# Side-chain requirements of a nanobody directed at a protein tyrosine phosphatase

The surface covered by the nanobody consisted of a helix and its flanking loops on a protein tyrosine phosphatase from Bacillota. The helix presented prolines, an arginine and glutamates, while the glycine-containing loops offered backbone groups for hydrogen bonding. All structures and binding effects described here were computed, and none has been tested by experiment.

Target sequence: MIKVMFVCHGNICRSPMAEFIMKKLVSDCGLTDEFYIASSATSTEELGNPVYPPARSELAEHSIGCAGKTAVQLRKSDYEKYDYFIGMDTANIRNMNRIF

Starting nanobody sequence: EVQLLESGGGLVQPGGSLRLSCAASGRTSNIVLMAWFRQAPGKERELVSEIFKTGTLSYADSVKGRFTISRDNSKNTLYLQMNSLKPEDTAVYYCNALSKRRGTTYDYWGQGTLVTVSS

In the starting complex, target R56 formed a salt bridge with binder E50 and a hydrogen bond with binder N96. The nanobody's third complementarity-determining region (CDR3) lay along the target helix, CDR2 met the following loop, and framework residues reached both flanking loops. Each mutant was built on, and compared with, the best sequence so far, called the working design.

## L33F, Y59V and L98G

Binder L33, in CDR1, rested against target R56; Y59, in CDR2, grazed target A67; and L98, in CDR3, lay against target P53, R56 and S57. With L33F, Y59V and L98G, computed binding went down. The mutant could not be placed reliably on the target, so its contacts were unknown. Phenylalanine may have crowded R56 while glycine removed nonpolar packing, but the mutations could not be separated.

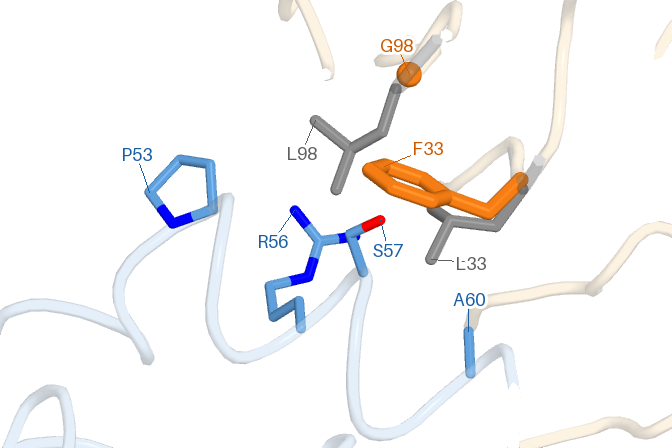
L33F and L98G laid onto the earlier pose near target P53, R56, S57 and A60, with old side chains in gray, new ones in orange and target residues in blue. Throughout, dashed lines are the polar contacts of just the one model drawn; the description keeps to bonds found in a majority of the models.

## L33Y, Y59L and L98P

The mutations L33Y, Y59L and L98P replaced the same leucines beside target R56 and the tyrosine near target A67. By the model, this mutant was far less likely to bind than the starting design, and no dependable complex emerged. Tyrosine may have been too large at position 33, and proline, which restricts the backbone and lacks an amide hydrogen, may have distorted CDR3.

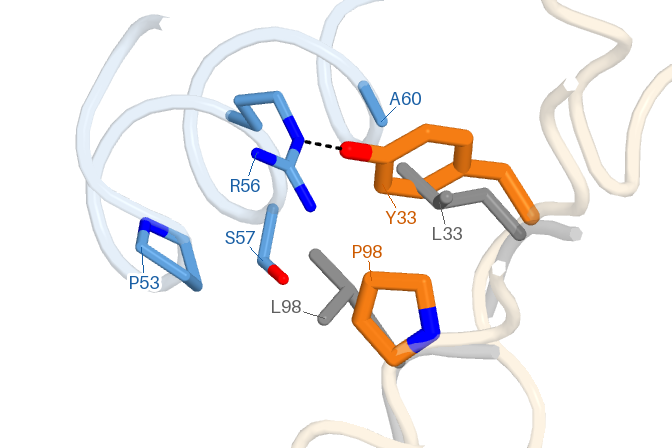
L33Y and L98P with target P53, R56, S57 and A60.

## L98I

Made alone, L98I moved the branch point of the side chain that touched target P53, R56 and S57. Computed binding was essentially unchanged, and the starting design was retained. Isoleucine still met P53 and R56, though no longer S57, suggesting that an aliphatic residue of this size sufficed.

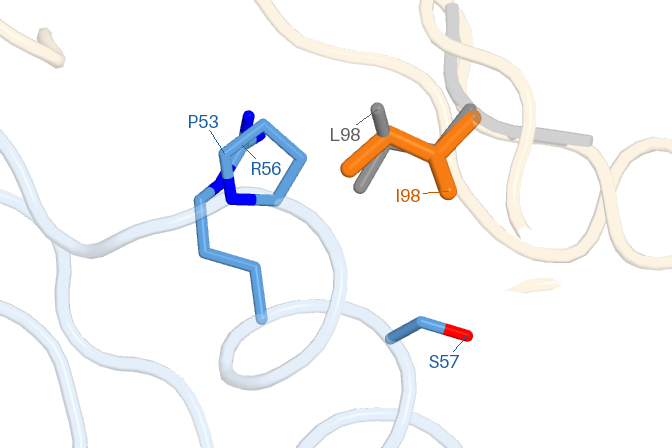
L98I beside target P53, R56 and S57.

## F52L

In CDR2, F52L replaced an aromatic ring that lay over target A60, S63, I64 and G65, where the helix gave way to a loop. Computed binding went up, and this mutant became the working design. Leucine stayed against A60, S63 and I64 but lost G65. The contacts alone did not explain the gain; a smaller, more flexible nonpolar side chain may have fitted this corner with less strain.

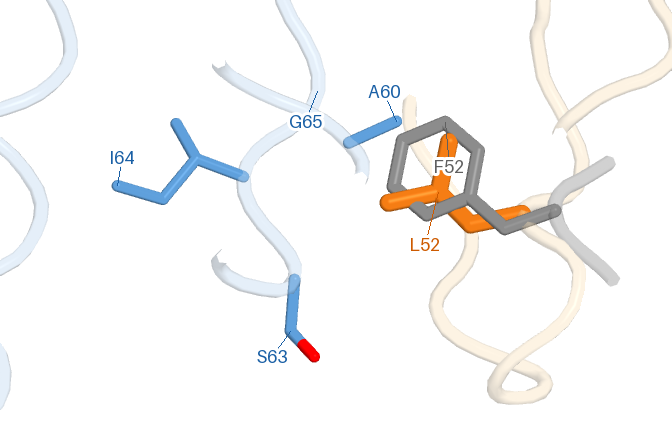
F52L with target A60, S63, I64 and G65.

## Y59L and L98Y

Y59L altered the residue that brushed target A67, and L98Y replaced the leucine first seen against target P53, R56 and S57. The pair made the nanobody far less likely to bind, by the model, and was discarded. No reliable binding arrangement was found. Because position 59 was peripheral, crowding of the helix by the new tyrosine seemed the likelier cause, although neither mutation was tested alone.

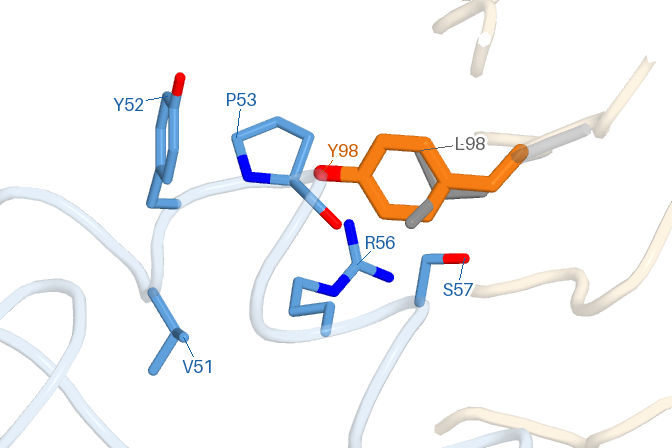
L98Y laid onto the earlier pose, with target V51, Y52, P53, R56 and S57.

## L33M, S58Y and T105S

This mutant combined L33M, S58Y and T105S. Binder L33 had touched target R56, and T105, in CDR3, had rested on target P53 and P54. Binder S58, in CDR2, had lain against target G65 and hydrogen-bonded to the backbone of A67. Computed binding fell steeply, and the working design stood. The mutant's placement was uncertain, but tyrosine plausibly could not fit where serine had approached the loop so closely.

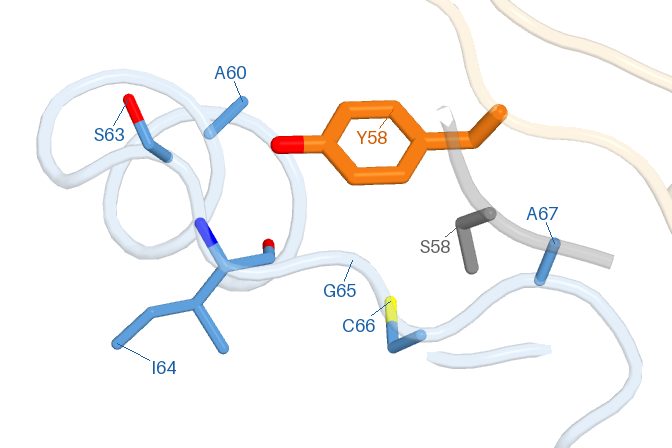
S58Y near target A60 and the loop from S63 to A67.

## L33A and T54D

L33A shortened the side chain against target R56, while T54D, in CDR2, replaced a threonine hydrogen-bonded to target S63. The model made this mutant more likely to bind, and both mutations entered the working design. Alanine only skimmed target R56 and A60, and aspartate preserved the bond to S63. The gain could have reflected more room around the arginine, a better hydrogen-bond acceptor for the serine, or both.

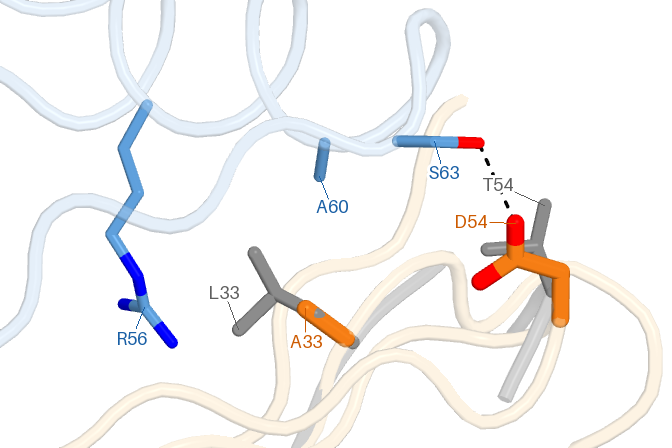
L33A and T54D with target R56, A60 and S63.

## A35T, L52F and D54M

A35T enlarged a CDR1 residue that scarcely reached target R56. It was accompanied by L52F, at the leucine against target A60, S63 and I64, and D54M, at the aspartate bonded to S63. Computed binding went down sharply, and none was kept.

Binder T35 hydrogen-bonded to R56 and F52 regained target G65, but M54 lost the bond to S63. Among other shifts, binder F37 left target P50 and R56 for A67, and binder E44 left target G48. The new contacts apparently did not compensate for the lost bond and rearranged framework packing.

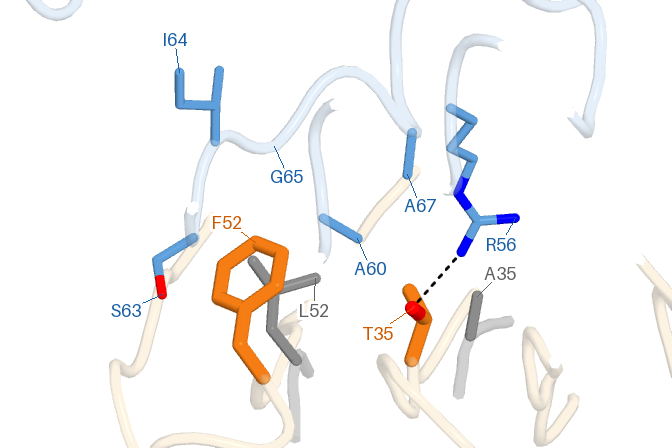
L52F and A35T with target R56, A60, S63, I64, G65 and A67.

## D54F, Y59V and K100N

Binder K100, in CDR3, formed salt bridges with target E58 and E61, while D54 bonded to target S63 and Y59 lightly touched target A67. After D54F, Y59V and K100N, the nanobody was far less likely to bind, by the model, and the mutant was set aside.

Asparagine hydrogen-bonded to target S57 and E61 but, being neutral, could form no salt bridge. Phenylalanine merely grazed S63, and valine remained marginal at A67. Loss of the charge pairing and of the S63 bond offered the simplest explanation.

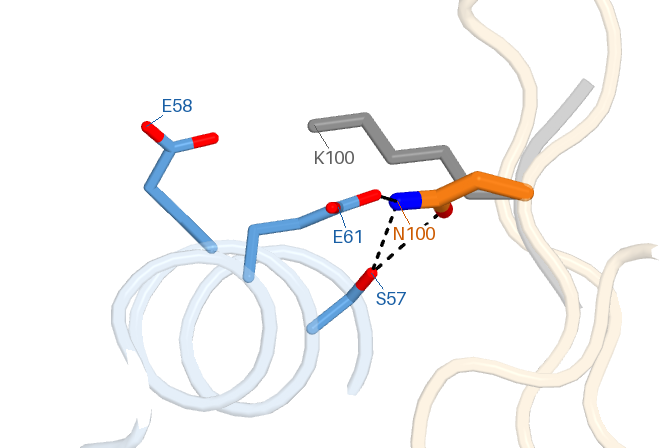
K100N with target S57, E58 and E61.

## T28I and S29F

T28I and S29F put hydrophobic side chains at CDR1 positions that had no persistent contact with the target. Computed binding stayed about level, so the working design was unchanged. Neither new residue engaged the target, which probably accounted for the neutral result. Elsewhere, binder V32 gained contact with target A60, and binder T105 lost contact with target S57.

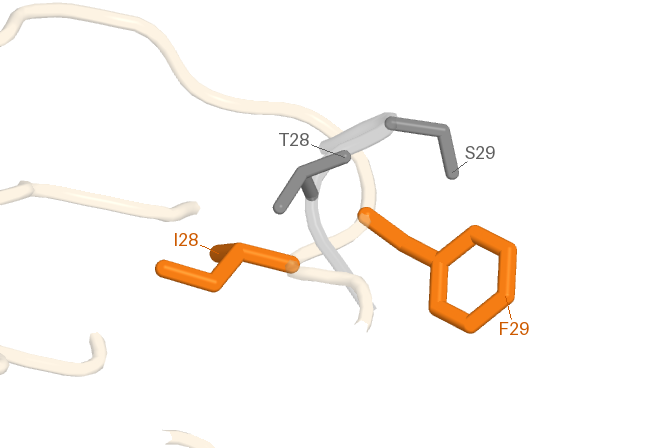
T28I and S29F, with no target residue close enough to be drawn.

## S58T

The single mutation S58T added a methyl group to the serine that touched target G65 and bonded to the backbone of A67. Computed binding went down, and serine was retained. Threonine still lay against G65 but lost the hydrogen bond despite having a hydroxyl of its own. Its branching probably kept that group from adopting the necessary orientation.

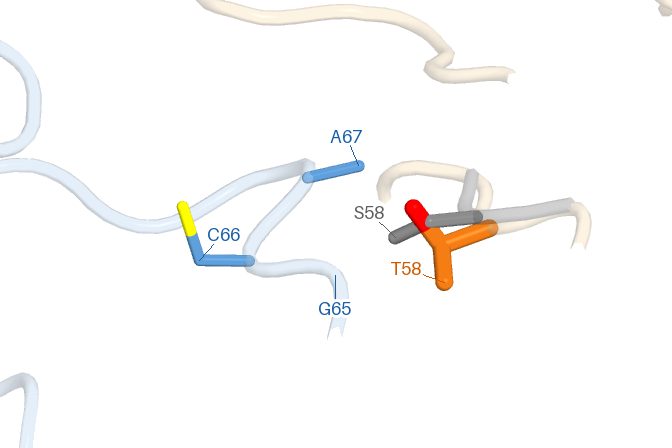
S58T beside target G65, C66 and A67.

## T28I, M34T and S99A

T28I and M34T in CDR1 were combined with S99A in CDR3. Of the original residues, only M34 had even a faint contact with the target, at R56. This mutant was more likely to bind, by the model, and was adopted as the working design.

None of the new side chains touched the target consistently. Binder V32 gained target A60 and binder T105 lost target S57, but the same shifts had accompanied the neutral T28I and S29F pair, so the contacts did not explain the improvement. An indirect effect of M34T or S99A on loop conformation was possible.

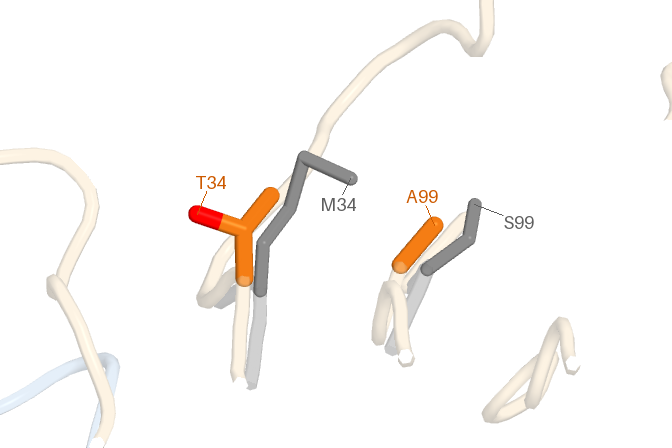
M34T and S99A, with no target residue near enough to appear.

## A35L, L52R and D54T

A35L, L52R and D54T changed, respectively, the alanine at the edge of target R56, the leucine against target A60, S63 and I64, and the aspartate bonded to S63. Computed binding dropped greatly, no trustworthy complex was obtained, and the mutations were abandoned. Threonine at position 54 had bonded to S63 earlier, so added bulk near R56 or a charge at the largely nonpolar contact of position 52 seemed more likely causes.

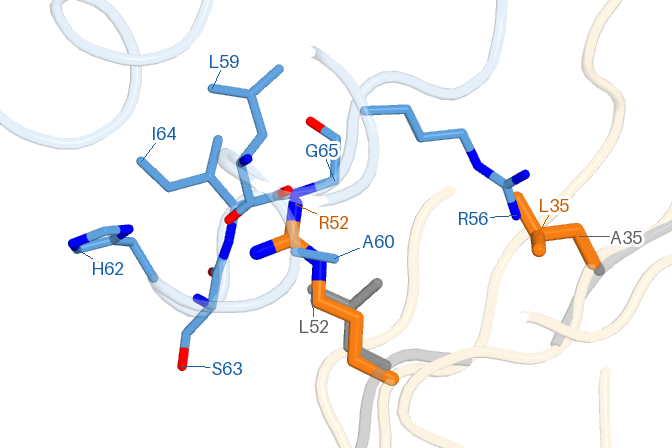
L52R and A35L laid onto the earlier pose, with target R56, L59, A60 and H62 to G65.

## D54Q, S58A and T105R

D54Q and S58A replaced the hydrogen-bond partners of target S63 and A67, and T105R replaced the threonine on target P53 and P54. By the model, the result was much less likely to bind, and it was not carried forward. Arginine maintained the proline contacts and also reached target S57, whereas glutamine and alanine made only glancing contact with the loop. The missing CDR2 hydrogen bonds probably mattered most, though a cost from arginine could not be excluded.

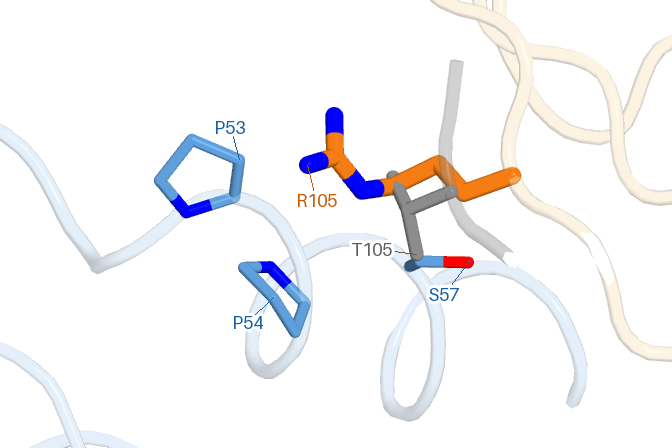
T105R with target P53, P54 and S57.

## A33S, L52R and S58T

Binder A33 lay just within reach of target R56 and A60, L52 covered target A60, S63 and I64, and S58 touched target G65 and bonded to A67. With A33S, L52R and S58T, computed binding went far down, leaving the working design in place. The new contacts could not be established. S58T had already been unfavorable alone, and arginine at position 52 may have further disturbed the fit of CDR2.

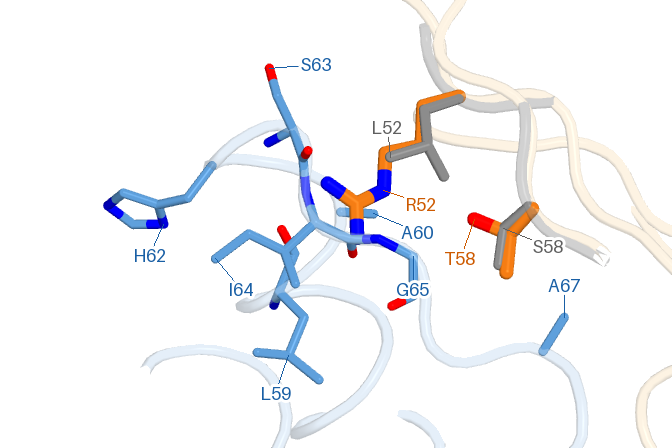
L52R and S58T laid onto the earlier pose, with target L59, A60, H62 to G65 and A67.

## S58L and K100H

S58L removed the hydroxyl bonded to the backbone of target A67, and K100H replaced the lysine paired with target E58 and E61. The model rated this mutant far less likely to bind, and it was dropped. Leucine touched target G65 without the hydrogen bond, while histidine, shorter and mostly uncharged, bonded to target S57 and formed no salt bridge. Binder F37 again left target P50 and R56. Losing polar anchors on both helix and loop may have let the nanobody shift.

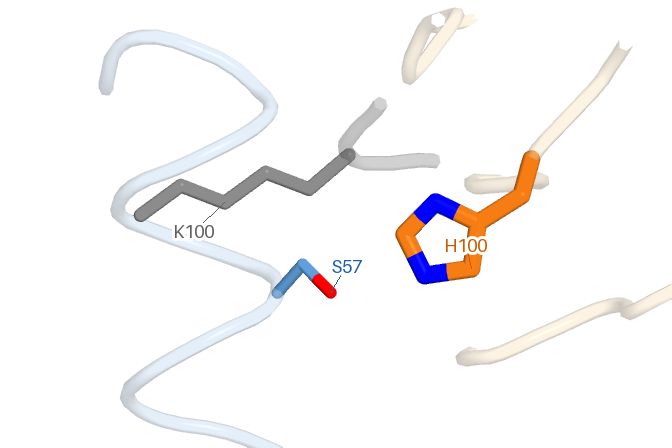
K100H beside target S57, with the old binder laid onto the new pose.

## E50F and D107E

E50F replaced the CDR2 glutamate that paired with target R56 and hydrogen-bonded to the backbone of C66. D107E lengthened a CDR3 residue resting on target P53. Computed binding fell markedly, and neither mutation was kept. Although the model gave no reliable complex, removal of the arginine's charge partner was a more plausible cause than the conservative change at position 107.

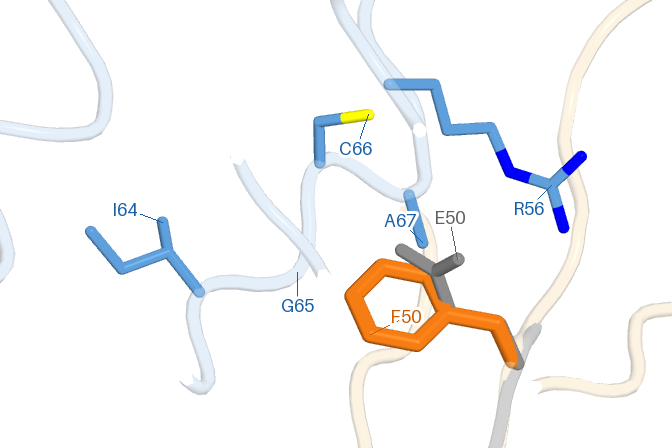
E50F laid onto the earlier pose, with target R56 and I64 to A67.

## The design carrying T28I, L33A, M34T, F52L, T54D and S99A

The best design overall combined F52L, then L33A and T54D, then T28I, M34T and S99A. By the model, it was far more likely to bind than the starting nanobody, and its interface was predicted with confidence.

Final nanobody sequence: EVQLLESGGGLVQPGGSLRLSCAASGRISNIVATAWFRQAPGKERELVSEILKDGTLSYADSVKGRFTISRDNSKNTLYLQMNSLKPEDTAVYYCNALAKRRGTTYDYWGQGTLVTVSS

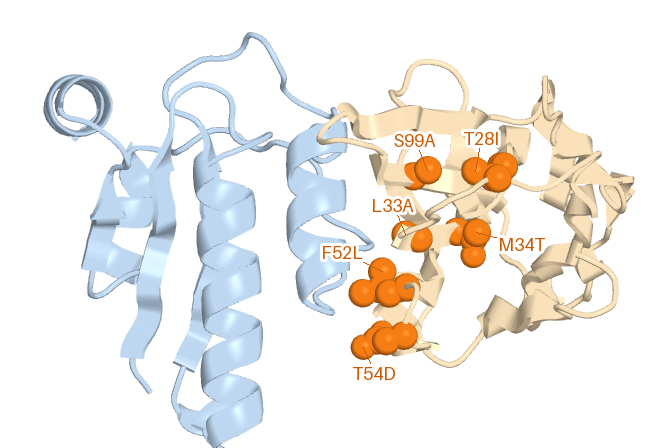
The whole final complex, with the target in pale blue, the binder in pale orange and side chains that differ from the start as orange spheres.

Along the target helix, the predictions favored complementary charges: binder E50, supported by N96, at target R56, and binder K100 at target E58 and E61. Aliphatic residues packed around them, with valine at binder position 32 and leucine or isoleucine at 98, while binder T105 and D107 covered the proline end of the helix. Framework residues F37, E44, E46 and L47 extended the interface onto the loops, L47 through a backbone hydrogen bond with target G68, but they were never varied.

At the target loop from S63 to A67, single mutations supported leucine over phenylalanine at binder position 52, and serine over threonine at 58. Aspartate at 54, bonded to target S63, was favored jointly with alanine at 33.

The predictions disfavored mutants with bulkier residues at binder positions 33, 35 or 58, arginine at 52, or glycine, proline or tyrosine at 98, as well as those that gave up a salt bridge or a CDR2 hydrogen bond. Most of these cautions rested on combined mutations and were correspondingly less certain. Overall, computed binding was best served by preserving the polar anchors and surrounding them with side chains of modest size.